# A nanobody against small nuclear ribonucleoprotein E

A phenylalanine on a β-strand, with leucines nearby and acidic and polar residues around them, marks this site on metazoan small nuclear ribonucleoprotein E, a member of the spliceosomal Sm ring. The binder is a nanobody of 113 residues.

Target sequence: MASKSFSGRKLMVQPINLIFRFVQNKTRVQIWLYEDTTTRLEGIITGFDEYMNLVLKDTEEINLTNNERNSFGRLMLKGENVTVIMKCPRPEED

Starting nanobody: QVQLQESGGGLVQPGGSLRLSCAASGTISSIPRVGWYRQAPGKERELVASITRSGRTLYAESVEGRFTISRDNVKNTLYLQMNSLKPEDTAMYYCRDSLGLSWGQGTQVTVSS

Predicted structure:
Amino acid sequence: MASKSFSGRKLMVQPINLIFRFVQNKTRVQIWLYEDTTTRLEGIITGFDEYMNLVLKDTEEINLTNNERNSFGRLMLKGENVTVIMKCPRPEED
Amino acid sequence: QVQLQESGGGLVQPGGSLRLSCAASGTISSIPRVGWYRQAPGKERELVASITRSGRTLYAESVEGRFTISRDNVKNTLYLQMNSLKPEDTAMYYCRDSLGLSWGQGTQVTVSS
């Protein structure tokens, strides 16, 4: 079916098993940042720990104010900064 | 409109330190996020570190543990303390807030023996 799963919609904080699946599938994710509605991150999670600290690759900073994207490369993101981890909103189905 | 001006760049040897400053023309406490970016010749500009209004920080993995971003709301100044500098840190460094529309002139950091 062509409709996207709403399981890919905004999630507050992901169970560790879901993050593990994102890593396994090399899923590009969008990450919402605590206390910041002007900036989001997109990237591929390559590692994580039990506190949901993340290592991302191919990371972009997305500026929602002006729609700029800036490369961040590899990033260690402390879990305390994360409010939502979701699949990238763009369609990725074949 | 808050305007940001970079300073503090220079020539240093590998392993050295520099402290970059980003002076604001107005109150920085109202800015949701301010970041340091860098651009080396022939490469695209990349985000190095950012800090929110409440002091939450992000760092690129390549600088984690070596660079520290901070802000002084009294002086309306953002800082980037760069330690253990490497030749690959050579770049023009820019500061910019998440509401900004244009880039400043930047400050050159050159790490060379």

Numbering runs sequentially along each chain, without an antibody scheme. Every structure and every effect on binding described here is computed, not measured.

In the starting model, the nanobody's Leu47, Leu58 and Ala60 gather around the target's Phe72. Its Arg33, Glu61 and Arg96 form salt bridges with the target's Asp36, Arg74 and Glu68, respectively. Substitutions always refer to the nanobody, and each design is compared with its parent, the best design up to that point.

## P32W, Y59D and S98T

Pro32 in CDR1 rests against the target's Thr38, and Tyr59 in CDR2 grazes its Phe72, Leu75 and Met76. Ser98 in CDR3 hydrogen-bonds to target Thr38 and, through its backbone, to Asn63. With all three replaced, predicted affinity falls sharply, and no reliable complex emerges. Added bulk near Thr38 or a charge beside hydrophobic residues could be responsible.

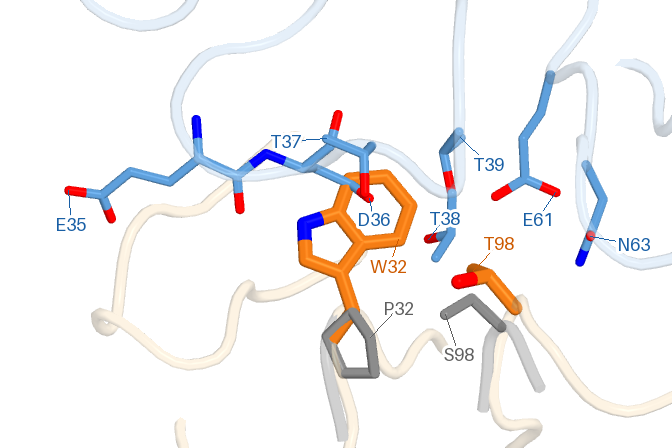
P32W and S98T overlaid on the parent's pose near target Thr38 and Asn63, with old side chains gray, new ones orange and target residues blue. In every panel, a dashed line is a polar contact in that particular model; the discussion ignores those that don't recur across predictions.

## S98L and G100N

Both positions lie in CDR3, where Ser98 bonds to the target's Thr38 and Asn63 and Gly100 brushes its Asn66. This design is predicted to bind far more weakly, with no dependable placement. Leucine cannot supply serine's side-chain hydrogen bond, and both replacements may crowd the loop.

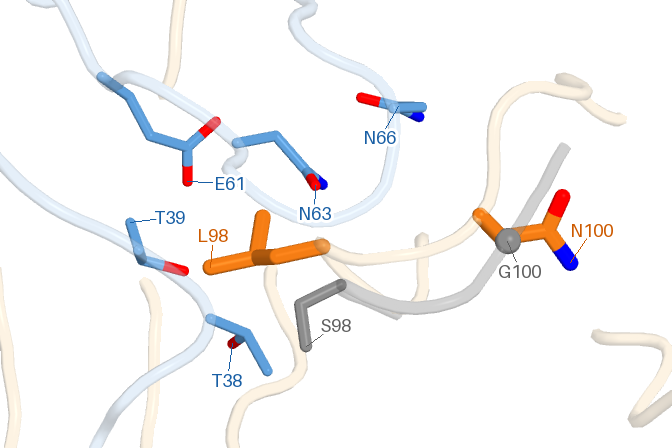
S98L and G100N overlaid on the parent's pose near target Thr38, Asn63 and Asn66.

## S54F and S98A

Ser54 in CDR2 hydrogen-bonds to the target's Glu35, and Ser98 to its Thr38 and Asn63. Replacing both is predicted to diminish binding, and the pose becomes uncertain. Two hydroxyls give way to nonpolar groups on a polar surface, though neither substitution can be blamed individually.

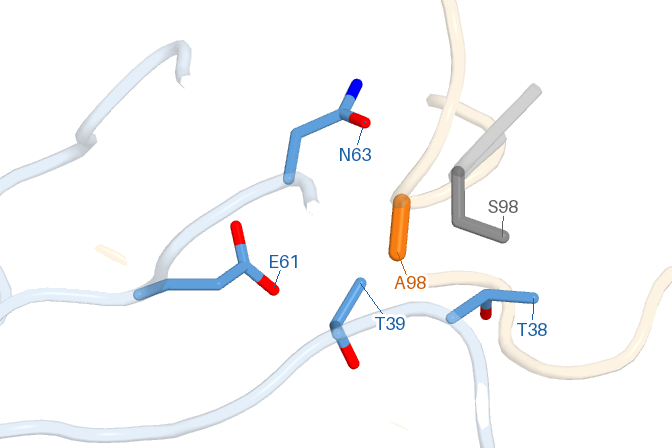
S98A beside target Thr38, Thr39, Glu61 and Asn63.

## Y59F and G100A

Tyr59 lightly touches the target's Phe72, Leu75 and Met76, while Gly100 skims its Asn66. Predicted affinity rises, and this design becomes the parent. Phe59 stays in light contact with target Phe72 and Leu75, and the Ala100 backbone hydrogen-bonds to Asn66. Alanine, being less flexible than glycine, may steady CDR3, but the gain belongs to the pair.

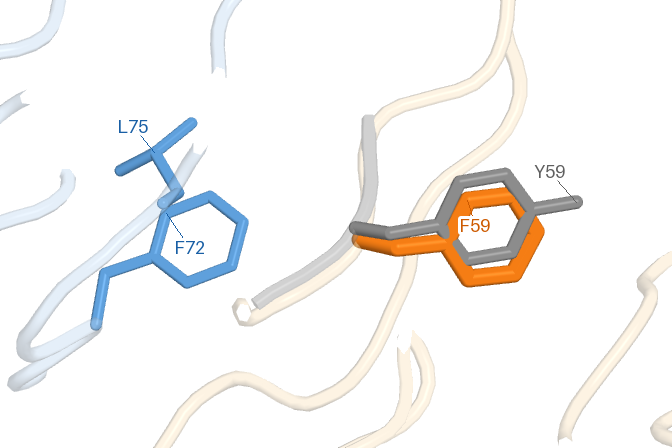
Y59F beside target Phe72 and Leu75.

## R56Y

Arg56 in CDR2 lies against the target's Tyr34. With tyrosine in its place, the nanobody is predicted to bind more weakly. The new ring leans on target Asn81 instead. Arginine's flexibility and positive charge probably suit this spot, near the target's Glu35 and Glu80, better than a rigid, neutral ring does.

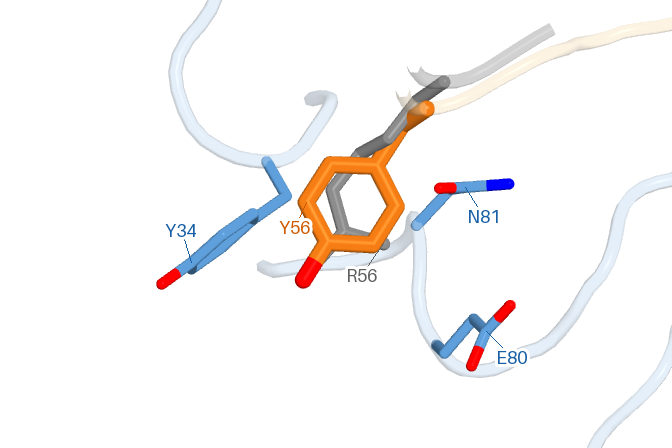
R56Y among target Tyr34, Glu80 and Asn81.

## R33F

Arg33 in CDR1 forms a salt bridge with the target's Asp36 and lies against its Thr39. This single substitution is predicted to diminish binding greatly, leaving no trustworthy pose. Phenylalanine offers neither charge nor hydrogen bonds to a carboxylate, which suggests that the salt bridge helps anchor the loop.

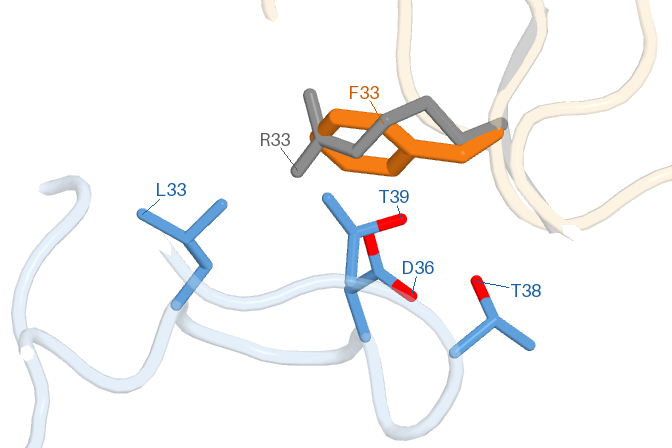
R33F overlaid on the parent's pose near target Asp36 and Thr39.

## L58K and R96L

Leu58 in CDR2 contacts the target's Phe72, and Arg96 in CDR3 pairs with its Glu68. Predicted affinity falls steeply, and the complex cannot be modelled with confidence. Either mismatch might explain this: lysine brings charge to a hydrophobic patch, and leucine removes it from a salt bridge.

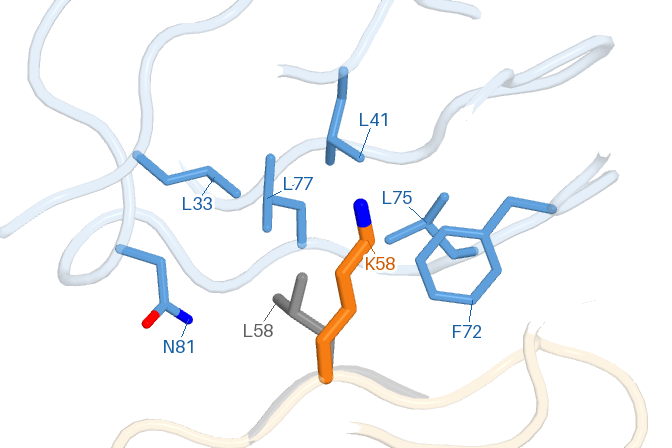
L58K overlaid on the parent's pose near target Leu33, Phe72, Leu75 and Leu77.

## P32E, R56Y and L58F

Pro32, Arg56 and Leu58 meet the target's Thr38, Tyr34 and Phe72, respectively. The design is predicted to bind much more weakly, without a settled pose. R56Y is already unfavorable alone. Glutamate near the target's Asp36, or a bulkier side chain against its Phe72, may add to the cost.

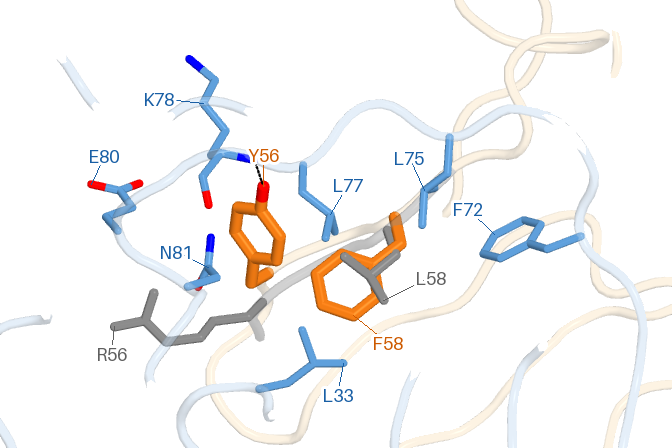
L58F and R56Y near target Phe72, Leu75, Glu80 and Asn81.

## P32T, S50T and L58I

Pro32 touches the target's Thr38 and Leu58 its Phe72, while Ser50 in CDR2 has no consistent partner. Together these substitutions are predicted to boost binding, and all pass into the new parent.

Ile58 now nestles among target Leu33, Phe72, Leu75, Leu77 and Asn81. Thr32 and Thr50 only graze target Glu35 and Glu61, respectively. The nanobody's Arg33 gains a hydrogen bond to target Thr39 and a salt bridge to target Glu61, although CDR3 loses backbone bonds to Thr65 and Asn66. Isoleucine's branching plausibly fits the hydrophobic patch better, but its contribution is not isolated.

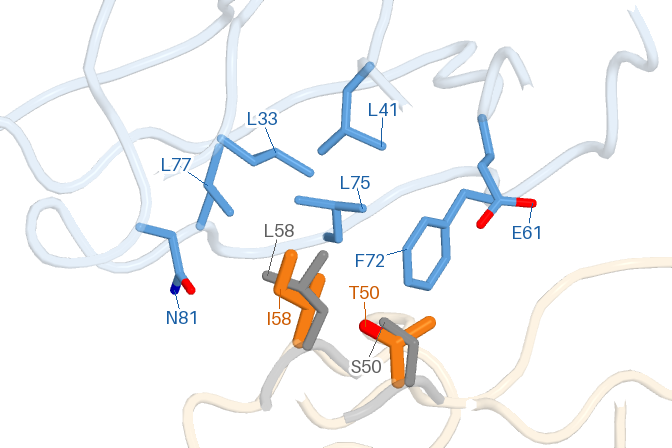
L58I and S50T near target Leu33, Glu61, Phe72, Leu75 and Leu77.

## R53F and R96A

Arg53 in CDR2 brushes the target's Glu35, and Arg96 bridges to its Glu68. Predicted affinity falls. Phe53 remains marginal, Ala96 has no steady contact, and the nanobody's Arg33 trades its bonds to target Thr39 and Glu61 for contacts with Leu33 and Asn81. Loss of the Glu68 salt bridge is a likely cause, though both substitutions remove positive charge.

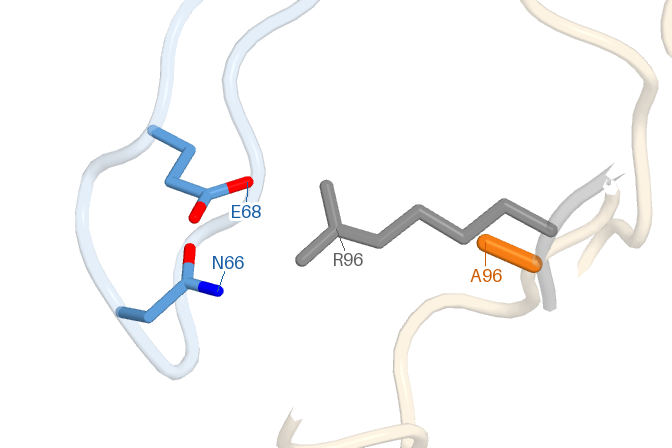
R96A near target Asn66 and Glu68.

## T52S

Thr52 in CDR2 hydrogen-bonds to the target's Glu35. With serine here, the nanobody is predicted to bind more tightly, and the substitution is kept. Ser52 has no persistent contact. The nanobody's Thr32 settles against target Thr38, while Arg33 loses its bonds to target Thr39 and Glu61. The contacts do not readily explain the gain.

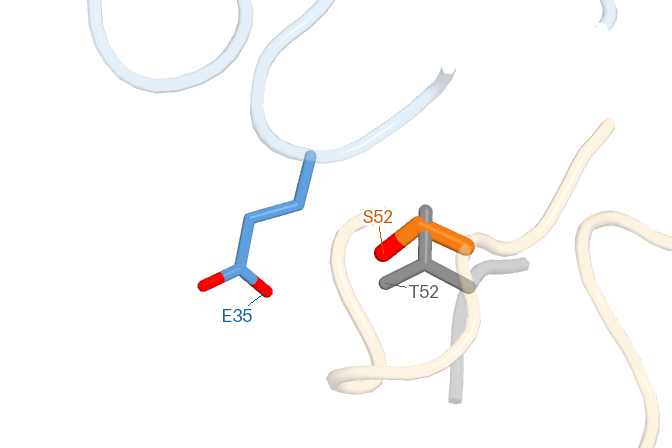
T52S near target Glu35.

## I28L, T32K and A100S

Ile28 in CDR1 has no regular partner, Thr32 rests on the target's Thr38, and Ala100 skims its Asn66. The combination is predicted to diminish binding. Leu28 stays out of contact, Lys32 only grazes target Thr37, and Ser100 remains peripheral. The nanobody's Arg56 gains a salt bridge to target Glu35, which perhaps fails to offset the lost packing at Thr38.

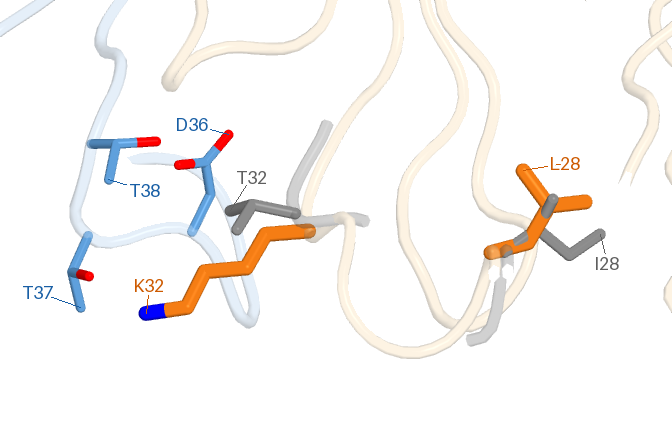
T32K and I28L, shown with target Asp36, Thr37 and Thr38.

## V34I, S54G, S98G and L99S

Val34 in CDR1 makes no steady contact, and Ser54 brushes the target's Glu35. In CDR3, Ser98 bonds to target Thr38 and Asn63, while Leu99 lies against Thr38. Predicted affinity rises, making this design the parent.

Ile34 and Gly54 have no consistent partners. The Gly98 backbone bonds to target Asn63 and Asn66, Ser99 to Asn63 and Thr65, and the Ala100 backbone again to Asn66. The nanobody's Thr32 leaves target Thr38, and its Tyr37 loses a hydrogen bond to target Glu61. Small residues probably let CDR3 lie closer to this polar surface, although the four substitutions share the credit.

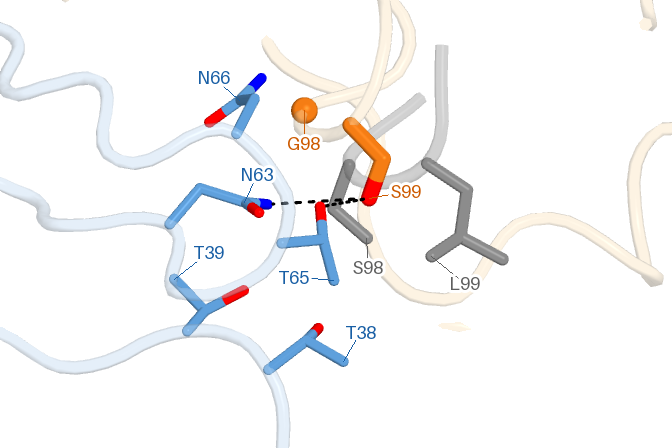
S98G and L99S beside target Thr38, Asn63, Thr65 and Asn66.

## R56Y and R96K

Arg56 now lies against the target's Tyr34, Glu80 and Asn81, and Arg96 still pairs with its Glu68. The design is predicted to bind far more weakly. Yet Tyr56 keeps the same neighbors, and Lys96 keeps the salt bridge. In the framework, Tyr37 and Leu47 lose packing against target Asn70, and Leu47 against target Glu61. These shifts explain the large drop only in part, and the earlier cost of R56Y means that lysine cannot simply be blamed.

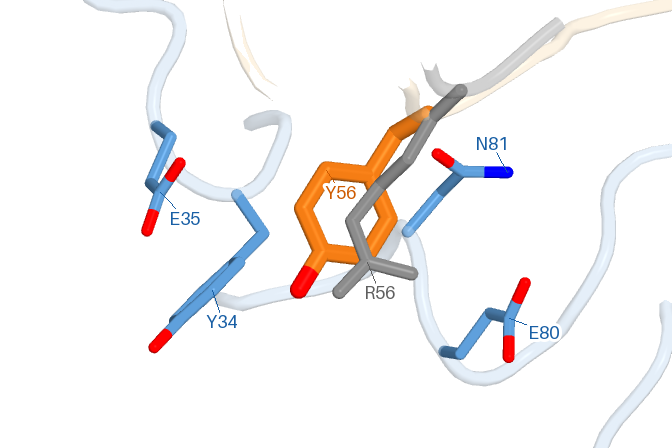
R56Y among target Tyr34, Glu35, Glu80 and Asn81.

## T32V, F59Y and G98S

Thr32 rests against the target's Asp36, Phe59 grazes its Phe72, Leu75 and Met76, and the Gly98 backbone bonds to its Asn63 and Asn66. Predicted affinity is essentially unchanged, so the parent stays. All three replacements preserve these contacts. Ser98 adds a side-chain bond to target Asn63, while Ser99 exchanges its bond to target Thr65 for simple packing. These positions appear to tolerate conservative changes, at least together.

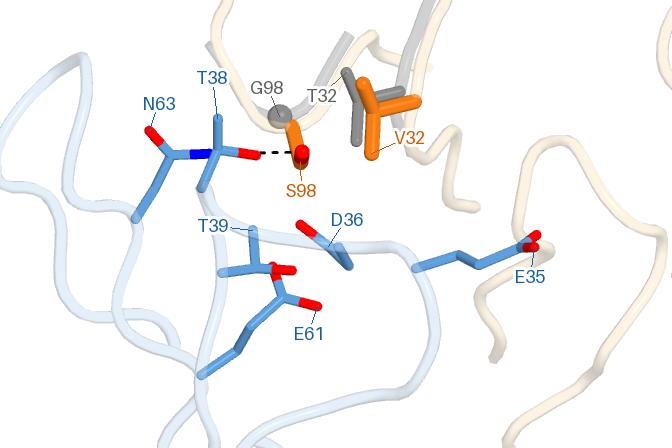
G98S and T32V near target Asp36, Thr38 and Asn63.

## R33T, G98Y and S99Q

Arg33 engages the target's Asp36 and Thr39, Gly98 its Asn63 and Asn66, and Ser99 its Asn63 and Thr65. Predicted affinity falls a long way. Thr33 and Gln99 make no lasting contacts. Tyr98 lies against target Thr39 and Glu61, hydrogen-bonding to the latter, and keeps its backbone bond to Asn63. The nanobody's Arg56 leaves target Tyr34 to pair with Asp36. The new contacts apparently cannot replace the Arg33 salt bridge and the lost CDR3 bonds.

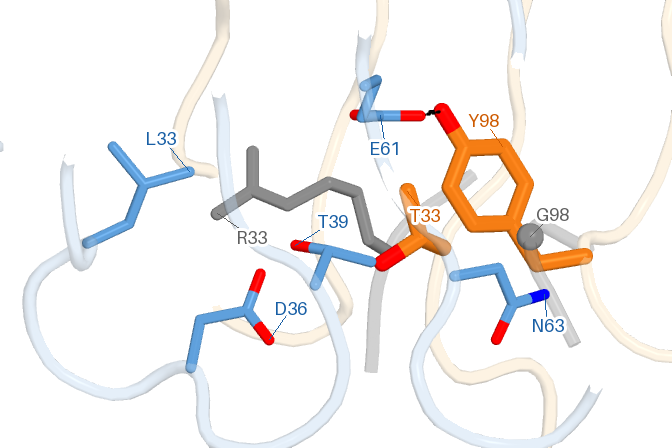
G98Y and R33T near target Asp36, Thr39, Glu61 and Asn63.

## R33M, R56I and S99T

Arg33 pairs with the target's Asp36, Arg56 spans its Tyr34, Glu80 and Asn81, and Ser99 bonds to its Asn63 and Thr65. These substitutions are predicted to diminish binding severely, and no credible pose remains. Removing two arginines from an acidic region is the likeliest reason, consistent with the single substitutions at both positions.

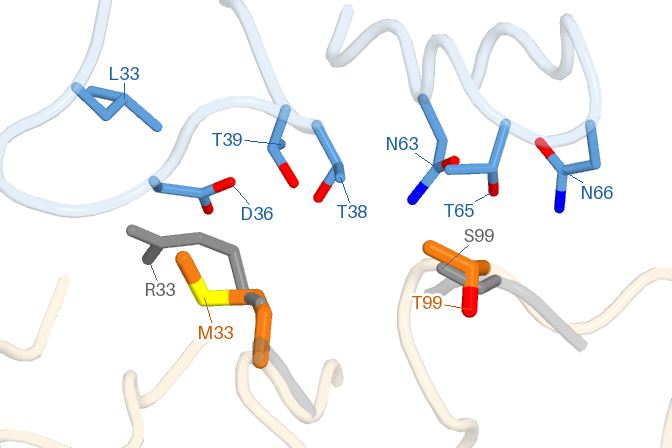
R33M and S99T overlaid on the parent's pose near target Asp36, Asn63 and Thr65.

## The resulting nanobody

The best design carries P32T, V34I, S50T, T52S, S54G, L58I, Y59F, S98G, L99S and G100A. It is predicted to bind far more tightly than the starting nanobody, and its interface is modelled with confidence.

Final sequence: QVQLQESGGGLVQPGGSLRLSCAASGTISSITRIGWYRQAPGKERELVATISRGGRTIFAESVEGRFTISRDNVKNTLYLQMNSLKPEDTAMYYCRDGSALSWGQGTQVTVSS

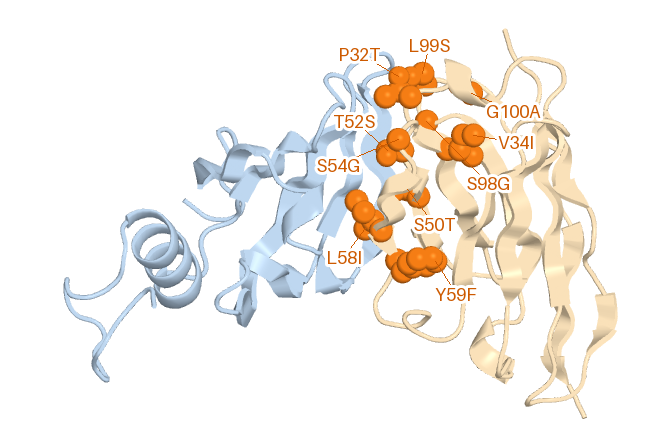
The final complex, with the target pale blue, the nanobody pale orange and side chains that differ from the start as orange spheres.

## What the target wants from a binder

The predictions favor a compact hydrophobic cluster around the target's Phe72. The nanobody's Ile58 fills the patch shared with target Leu33, Leu75 and Leu77, supported at Phe72 by Leu47, Thr50 and Ala60. Nanobody Leu47 and Glu61 also make backbone bonds to target Ser71 and Arg74, and that Glu61 forms a salt bridge with Arg74, though neither position was varied.

Around this cluster, the models favor three nanobody arginines: Arg33 for target Asp36, Arg56 against Tyr34, Glu80 and Asn81, and Arg96 for Glu68. Single substitutions support the first two, whereas Arg96 was changed only in combinations. Along the target's Asn63, Thr65 and Asn66, they favor small CDR3 residues able to hydrogen-bond through backbone or hydroxyl: glycine or serine at 98, serine at 99 and alanine at 100. Threonine or valine appears to suit nanobody position 32.

The predictions argue most directly against an aromatic ring in place of Arg33 or Arg56. On the weaker evidence of combined substitutions, they also disfavor replacing Arg96, placing lysine or phenylalanine at 58, putting large or charged residues at 32, and adding bulk at 98.